Designing an antibody Fv against Moritella FliT

The target is the flagellar protein FliT from Moritella, and the sequence used here may be one domain of it.

Target sequence: MIDLKAALMVDITALSEQAQVALLTEDFDNCDILLQQRQEFIEQLVNLTSPLAADTVAYLTQIITDDTGEINKLTTAKSALESQQMTTKRHAKSIDRYLAIKQF

Starting Fv, heavy and light variable domains: VH: QVQLVQSGAEVKKPGASVKVSCKASGYTFTTYYIHWVRQAPGQGLEWMGYIRPLIGEAKYHQNFKDRVTMTRDTSISTAYMELSRLRSDDTAVYYCARADKLLGLLTGFGYWGQGTTVTVSS VL: DIVMSQSPSSLSASVGDRVTITCKSSQSLYYSDIKKNVLAWYQQKPGKSPKLLIYWASTRASGVPDRFSGSGSGTDFTLTISSLQPEDFATYYCQQAYDDYTFGQGTKLEIK

Folding the sequences together gives this model.
């Protein structure tokens, strides 16, 4: 007997994993396509039964938690790169200013 | 427009293998299961199994479980069915098929390939 | 395996006739999660791929004429052609989509 709920959950999990791989390899266009497809499957899962069973709510909550964790990692990495870039720019400006003074 | 285009006719000897391809277009290949169905001359339709293109998992009818392998290549939107240890009663037209609802489960097949004739003779 | 038995195996009819074909499954085809009987009907002409007529027992597929209708539930299903046209002479198959997607043996509809 085919369990449509289970089949959707397996595919949603697979799309989440593939999107994470695409993200790690900086394939952002593919990551976006995979997440859009995952959203379509999530909508089918949510519409399958009413009201949602507790196991379905727990499963979706885990998806949200995992996504939030990945967003936090990326936000932290972006902030670190921005700070590193600003420090490099300030250091370069200080060197340029010192050299200009020495030559005058 | 959804299309399923299959590879050409094959003539094989008993004991050989055949691999039929089914190239999908007009939709996101990984969304829907691809089913395989065969029809011997003058006979009815026989479901062989399906492939889940997203993860590559297949389910086979018990009659074919030991001899069939269903695979896919998502980079070219193509499903494959390989049948080994061919016998003369494997002579049939082989179809790939897809439904348009519920991932391709629990409903009928609205889209069919054109069929691939496989002839097994000594 | 769910066994699908069609009746009759063949029949002869004239243009304009009302035709019924029956299909019986060895177990119920009602799938409670979607509240549907997962039974399909196909038409096939010689040398052609099957054409889906009806799915979920009574839902007409897109582009299928109104003269084709499906009914039934549980284990007993019927395809009806209300006024037979020349293009309707073909072989008809039922299929369960509950598990293993097995087909009935077919019903050949011939011109009288």
């Amino acid at each position: 007997m085919i369990d449509l709920k289970a089949a959707l959950m397996v595919d949603i999990t697979a799309l989440s994993e593939q999107a994470q791989v695409a993200l790690l390899t900086e394939d952002f266009d593919n990551c976006d396509i995979l997440l859009q497809q995952r959203q379509e499957f999530i909508e089918q899962l949510v519409n399958l039964t009413s009201p949602l069973a507790a196991d379905t709510v727990a499963y979706l909550t885990q998806i949200i938690t995992d996504d939030t964790g990945e967003i936090n990692k990326l936000t932290t990495a972006k902030s670190a790169l921005e700070s590193q870039q600003m420090t490099t720019k300030r250091h370069a400006k200080s060197i340029d200013r010192y050299l200009a003074i020495k030559q005058f | 427009q959804v299309q399923l285009v299959q590879s050409g006719a094959e003539v094989k000897k008993p004991g050989a293998s055949v691999k039929v391809s089914c190239k999908a277009s007009g939709y996101t290949f990984t969304t829907y299961y691809i089913h395989w169905v065969r029809q011997a001359p003058g006979q009815g339709l026989e479901w062989m199994g399906y492939i889940r293109p997203l993860i590559g998992e297949a389910k086979y009818h018990q009659n074919f479980k030991d001899r069939v392998t269903m695979t896919r290549d998502t980079s070219i939107s193509t499903a494959y069915m390989e049948l080994s240890r061919l016998r003369s009663d494997d002579t049939a037209v082989y179809y790939c098929a897809r439904a348009d609802k519920l991932l391709g489960l629990l409903t009928g097949f609205g889209y069919w390939g054109q069929g691939t004739t496989v002839t097994v003779s000594s | 395996d769910i066994v699908m038995s069609q009746s009759p195996s063949s029949l002869s009819a004239s243009v304009g006739d009302r035709v019924t074909i029956t299909c019986k499954s060895s177990q119920s085809l009602y799938y409670s999660d979607i509240k549907k009987n997962v039974l399909a009907w196909y038409q096939q002409k010689p040398g052609k791929s099957p054409k889906l007529l009806i799915y979920w027992a009574s839902t007409r597929a897109s582009g299928v004429p109104d003269r084709f209708s499906g009914s039934g539930s549980g284990t007993d299903f019927t395809l009806t052609i209300s006024s037979l046209q020349p293009e309707d002479f073909a072989t008809y198959y039922c299929q369960q989509a509950y598990d293993d997607y097995t087909f009935g043996q077919g019903t050949k509809l011939e011109i009288k």

The site on the target takes in an N-terminal loop, M1 to D3, and helical residues in the stretches from L4 to Q18 and from I33 to L48. Binder residues are marked heavy or light and are numbered sequentially along each chain.

All structures and binding effects described here are computed rather than measured. Each round tests a mutation on the baseline, the best design so far. The first baseline is the starting Fv, which cannot be placed on the target with confidence.

1. Which way does binding move with heavy L103E? It is predicted to deteriorate. The mutation puts a negative charge in place of a hydrophobic side chain in CDR-H3. This position may prefer a nonpolar residue, but neither design has a reliable pose against which to check that idea. The leucine stays.

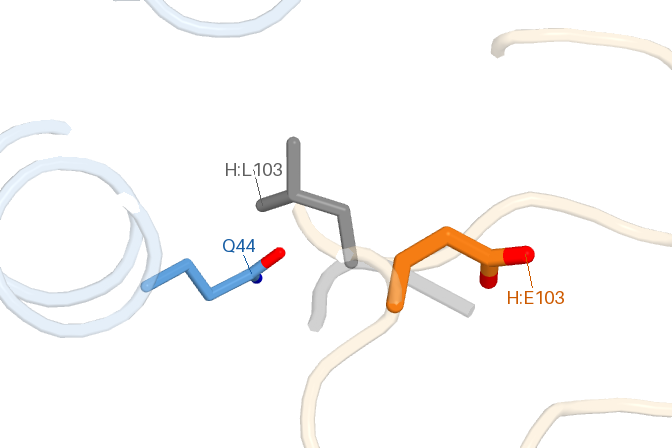
Heavy L103E near target Q44, with the old binder laid onto the new pose, the old side chain in gray, the new one in orange and the target residue in blue. Dashes in these pictures mark polar contacts in a single prediction; some don't hold up in repeat predictions, and the text doesn't count them.

2. If light D99Q goes into the binder, is the complex more or less stable? Less stable, by prediction. Glutamine removes a negative charge from CDR-L3 and lengthens the side chain. The placement is uncertain both before and after, so no particular contact accounts for the loss, and the aspartate is kept.

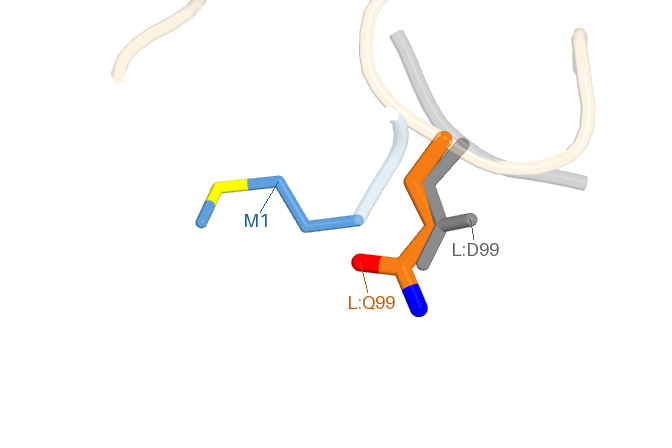
Light D99Q, shown with target M1.

3. Is heavy L102G likely to reinforce the interaction? No, the predicted interaction is left about as it is. Glycine strips a side chain from CDR-H3 and allows the backbone more freedom, but the binder still has no well-defined position on the target. The starting design remains the baseline.

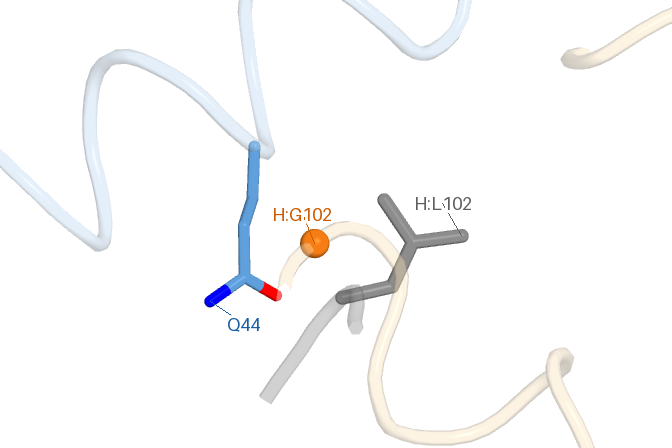
Heavy L102G near target Q44, with the old binder superimposed on the new pose.

4. Will light Y101I let the binder engage the target more strongly? No, it is expected to engage about as strongly. This CDR-L3 mutation trades an aromatic ring and its hydroxyl for a smaller, branched hydrocarbon. Neither version gives a trustworthy picture of the interface, and the tyrosine stays.

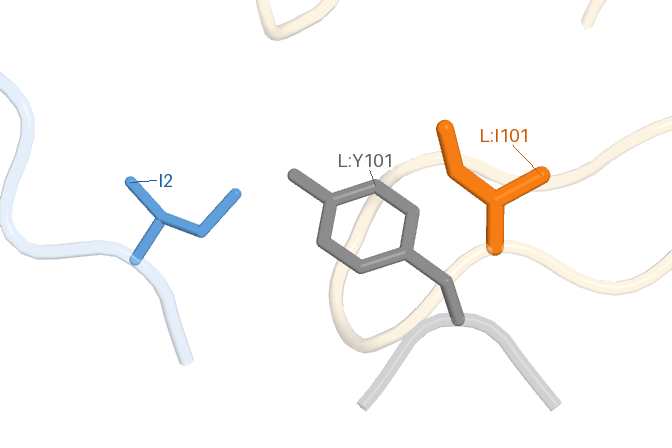
Light Y101I, shown with target I2.

5. Can the heavy T28Q variant out-bind the baseline? Yes, it is predicted to, and by a wide margin. The binder now takes a definite pose, in which the new CDR-H1 glutamine grazes target I33 and Q37. A polar side chain with more reach than threonine may suit this partly polar helical surface, although such faint contacts hardly explain so large a gain. Heavy T28Q is carried forward.

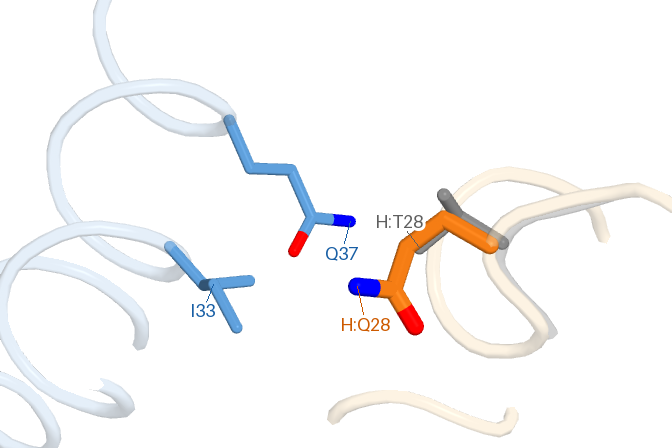
Heavy T28Q beside target I33 and Q37.

6. In which direction does light A97M shift binding? In neither, according to the computed result. Alanine and the longer methionine both only brush target I2 from CDR-L3. Elsewhere, heavy L103 loses its packing against target A7, and heavy L105 against target I2, at no evident net cost. The baseline keeps its alanine.

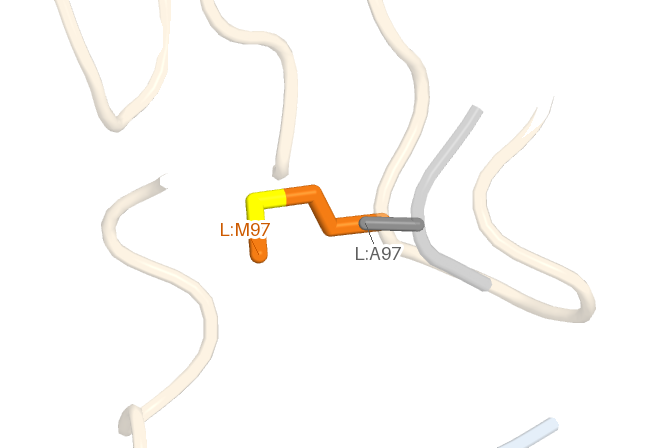
Light A97M, with no target residue near enough to be drawn.

7. Would heavy Q28L make the complex more or less stable? Far less stable, as modelled. Glutamine makes glancing contact with target I33 and Q37, whereas with leucine the binder can no longer be placed reliably. The two side chains are similar in size, which suggests that polarity matters here even beside a hydrophobic target residue. Glutamine is retained.

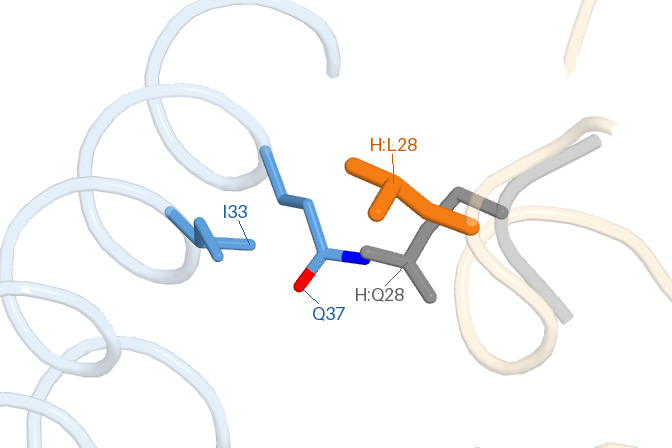
Heavy Q28L, shown with target I33 and Q37.

8. Is the interaction likely to be reinforced by light D33Y? No, it is predicted to be severely undermined. The CDR-L1 aspartate only skims target L48 and T49, yet the tyrosine variant has no dependable pose. The bulk of the ring or the loss of negative charge could be responsible, and this mutation does not separate the two. It is dropped.

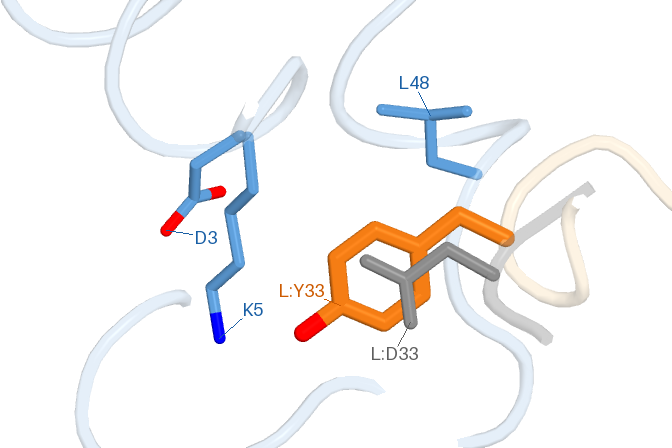
Light D33Y with target D3, K5 and L48.

9. Will the binder engage more strongly with heavy Q28S? No, it is computed to engage less strongly. Serine makes a hydrogen bond to target Q37 in place of glutamine's faint contacts, but heavy T31 loses its own bond to that residue. The short hydroxyl side chain may gain its bond at a neighbor's expense, so the new contact need not be a net benefit. The baseline stands.

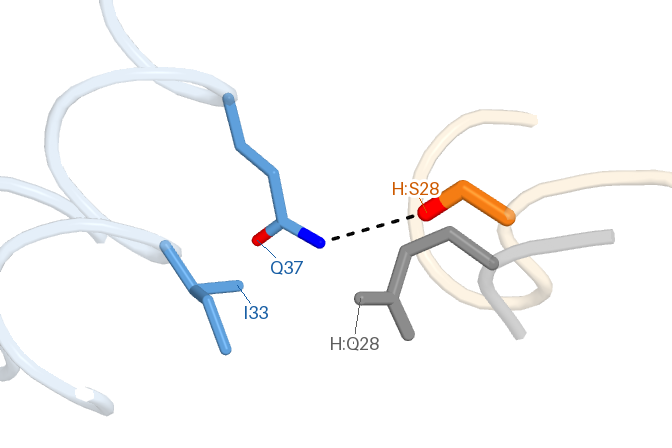
Heavy Q28S next to target I33 and Q37.

10. Can the light I34T variant out-bind the baseline? No, its predicted binding falls short. The CDR-L1 isoleucine is in marginal contact with target L4 and L48, and threonine keeps those contacts while also brushing target T49. A fully nonpolar side chain may be the better neighbor for those leucines, though the contacts offer little evidence. Isoleucine stays.

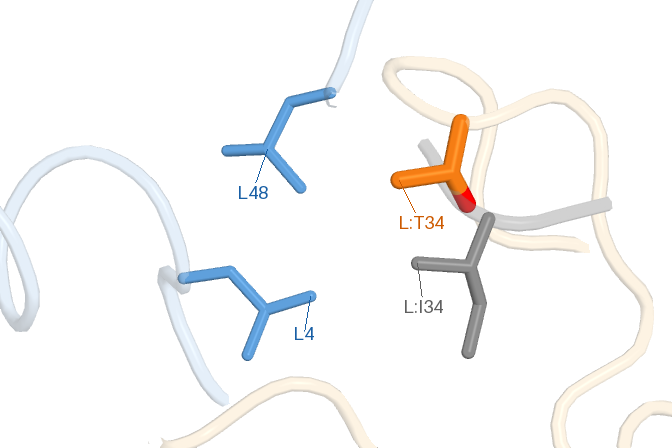
Light I34T beside target L4 and L48.

11. Which way does heavy L54Q move binding? Sharply downward, by prediction. This CDR-H2 leucine rests against target D11, A14 and L15, with a backbone hydrogen bond to target Q18. With glutamine the pose becomes uncertain, plausibly because a polar amide is a poor match for the nonpolar patch formed by target A14 and L15. The leucine is kept.

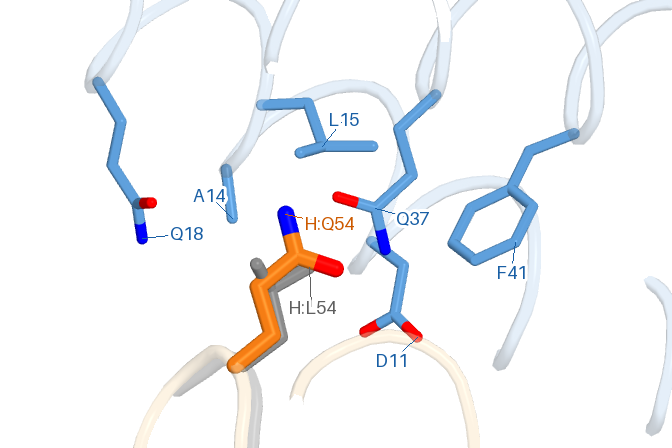
Heavy L54Q, with the variant laid onto the earlier design's pose, among target D11, A14, L15, Q18, Q37 and F41.

12. If heavy G104N goes in, is the complex more or less stable? It is predicted to be more stable. Neither residue at this CDR-H3 position makes a lasting contact with the target. Elsewhere, heavy Y33 gains a hydrogen bond to target D11, while heavy L103 stops packing against target A7. The benefit therefore seems indirect, perhaps because asparagine restricts the loop's shape more than glycine does. Heavy G104N joins T28Q in the baseline.

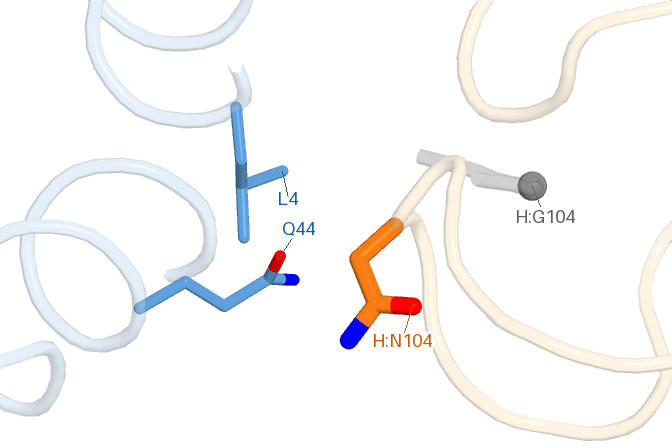
Heavy G104N with target L4 and Q44, the old binder overlaid on the new pose.

13. Is light Y31F likely to reinforce the interaction? No, it is expected to undermine it. Phenylalanine preserves this CDR-L1 ring's packing against target M1, I2 and L4, but the hydrogen bonds to the backbone of target I2 and L4 disappear with the hydroxyl. Also lost are the bond from heavy Y33 to target D11, the backbone bond between light Y98 and target I2, and the packing of light Y101 against target I2. The hydroxyl appears to help align the wider interface, and tyrosine stays.

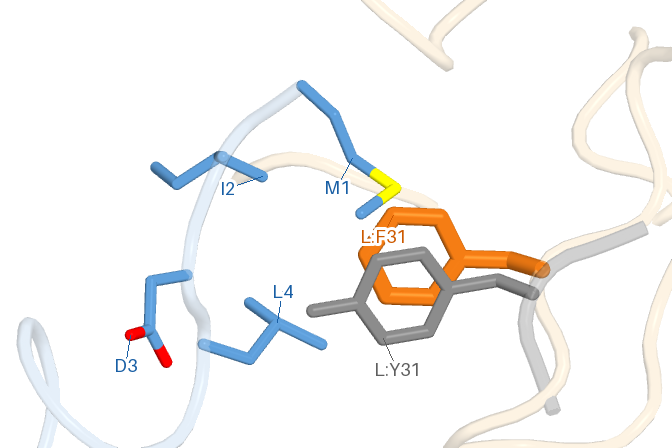
Light Y31F with target M1, I2, D3 and L4.

14. Will heavy L102G let the present baseline engage the target more strongly? Yes, the modelled engagement is stronger. The leucine has no persistent target contact, whereas glycine makes a backbone hydrogen bond to target Q44, possibly because CDR-H3 can now bend toward it. The same mutation is neutral in round 3, so its value seems to depend on one or both of the mutations adopted since. It is carried forward.

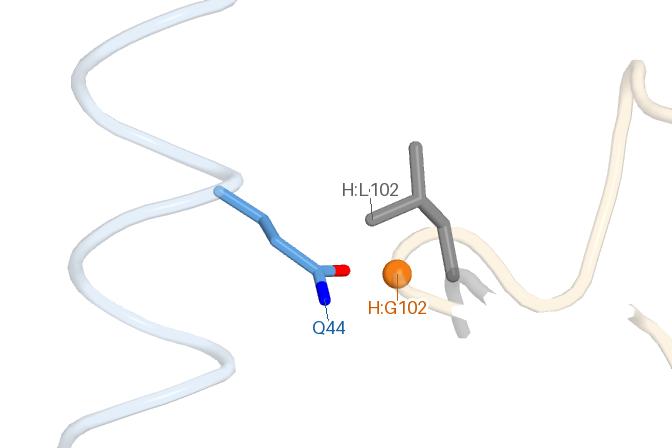
Heavy L102G beside target Q44.

15. Can the heavy T31Y variant out-bind the baseline? No, the prediction is a tie. The CDR-H1 threonine hydrogen-bonds to target Q37 and lies against target F41. Tyrosine spreads across target Q37, E40 and F41 and bonds to E40 instead. The new contacts may simply offset the lost bond, and threonine is retained.

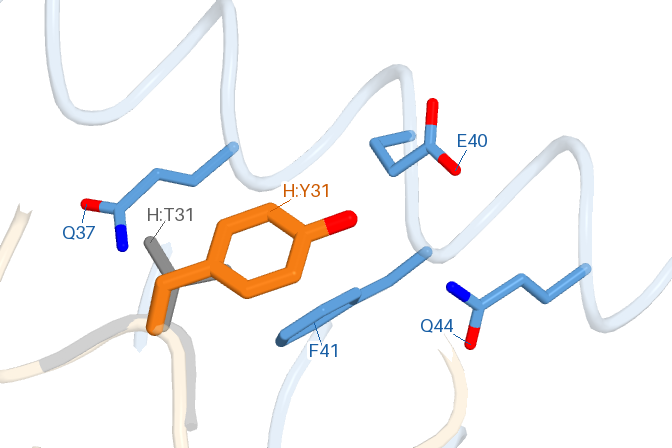
Heavy T31Y with target Q37, E40, F41 and Q44.

16. In which direction does binding change with heavy Q28H? No clear change is predicted. In this baseline glutamine sits against target I33, and histidine does the same. Both are polar and reach farther than serine or threonine, which may be why one can stand in for the other. The baseline keeps glutamine.

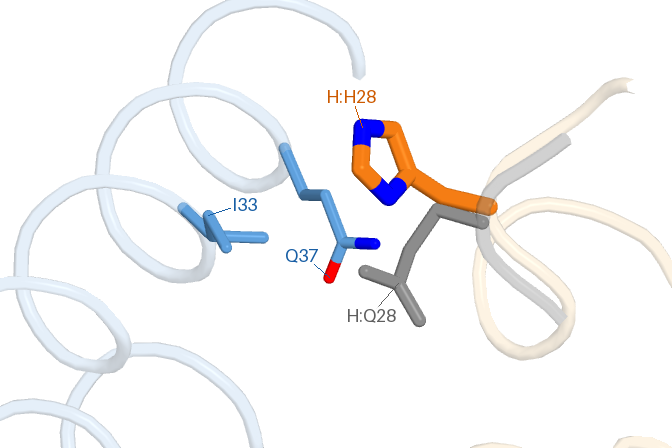
Heavy Q28H near target I33 and Q37.

17. Would the complex be more or less stable with heavy Y33R? Much less stable, by computation. The CDR-H1 tyrosine hydrogen-bonds to target D11, and with arginine the binder has no reliable placement. Arginine might seem a natural partner for aspartate, but heavy R52 already forms a salt bridge with target D11, so another positive charge may crowd or repel it. Losing the ring may also matter. The mutation is not kept.

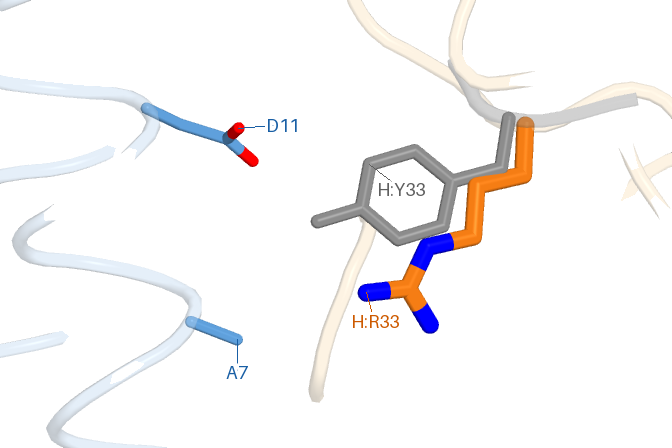
Heavy Y33R with target A7 and D11.

The best design overall carries heavy T28Q + L102G + G104N and an unchanged light chain. It is predicted to bind far better than the starting Fv, with moderate confidence in the modelled interface.

Final design: VH: QVQLVQSGAEVKKPGASVKVSCKASGYQFTTYYIHWVRQAPGQGLEWMGYIRPLIGEAKYHQNFKDRVTMTRDTSISTAYMELSRLRSDDTAVYYCARADKGLNLLTGFGYWGQGTTVTVSS VL: DIVMSQSPSSLSASVGDRVTITCKSSQSLYYSDIKKNVLAWYQQKPGKSPKLLIYWASTRASGVPDRFSGSGSGTDFTLTISSLQPEDFATYYCQQAYDDYTFGQGTKLEIK

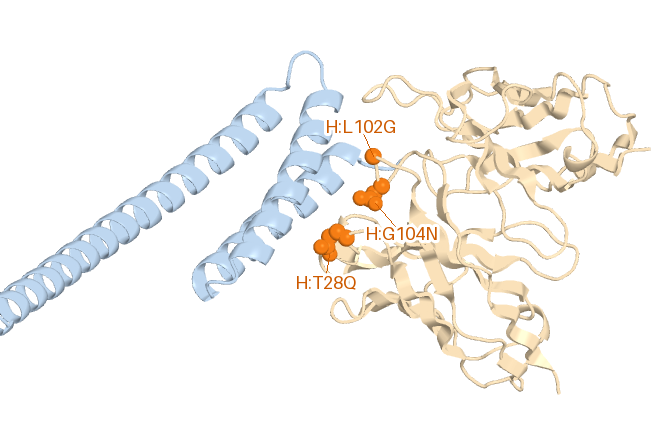
The whole final complex, with the target in pale blue, the binder in pale orange and the side chains that differ from the start as orange spheres.

At the target's N-terminus, the predictions favor hydrophobic packing combined with hydrogen bonds to the target backbone. Light Y31 supplies both and does better with its hydroxyl. Light Y98 and D99 lie against target M1 and bond to the backbone of target I2 and M1, respectively. Heavy L103, L105 and L106, together with light Y101, cover target I2 and L4.

Along the helices, the predictions favor leucine at heavy 54 against target A14 and L15, and tyrosine at heavy 33 sharing target D11 with heavy R52. The threonines at heavy 30 and 31 bond to target Q37, although tyrosine is tolerated at heavy 31. Heavy 28, beside target I33, does best with a longer polar residue such as glutamine or histidine. In CDR-H3, the favored pairing is glycine at heavy 102, whose backbone reaches target Q44, with asparagine at heavy 104, which seems to act indirectly.

The predictions weigh most heavily against leucine at heavy 28, arginine at heavy 33, glutamine at heavy 54 and tyrosine at light 33. They also disfavor serine at heavy 28, phenylalanine at light 31 and threonine at light 34 and, in the starting Fv, glutamate at heavy 103 and glutamine at light 99. Even positions that only graze this target can be costly to change.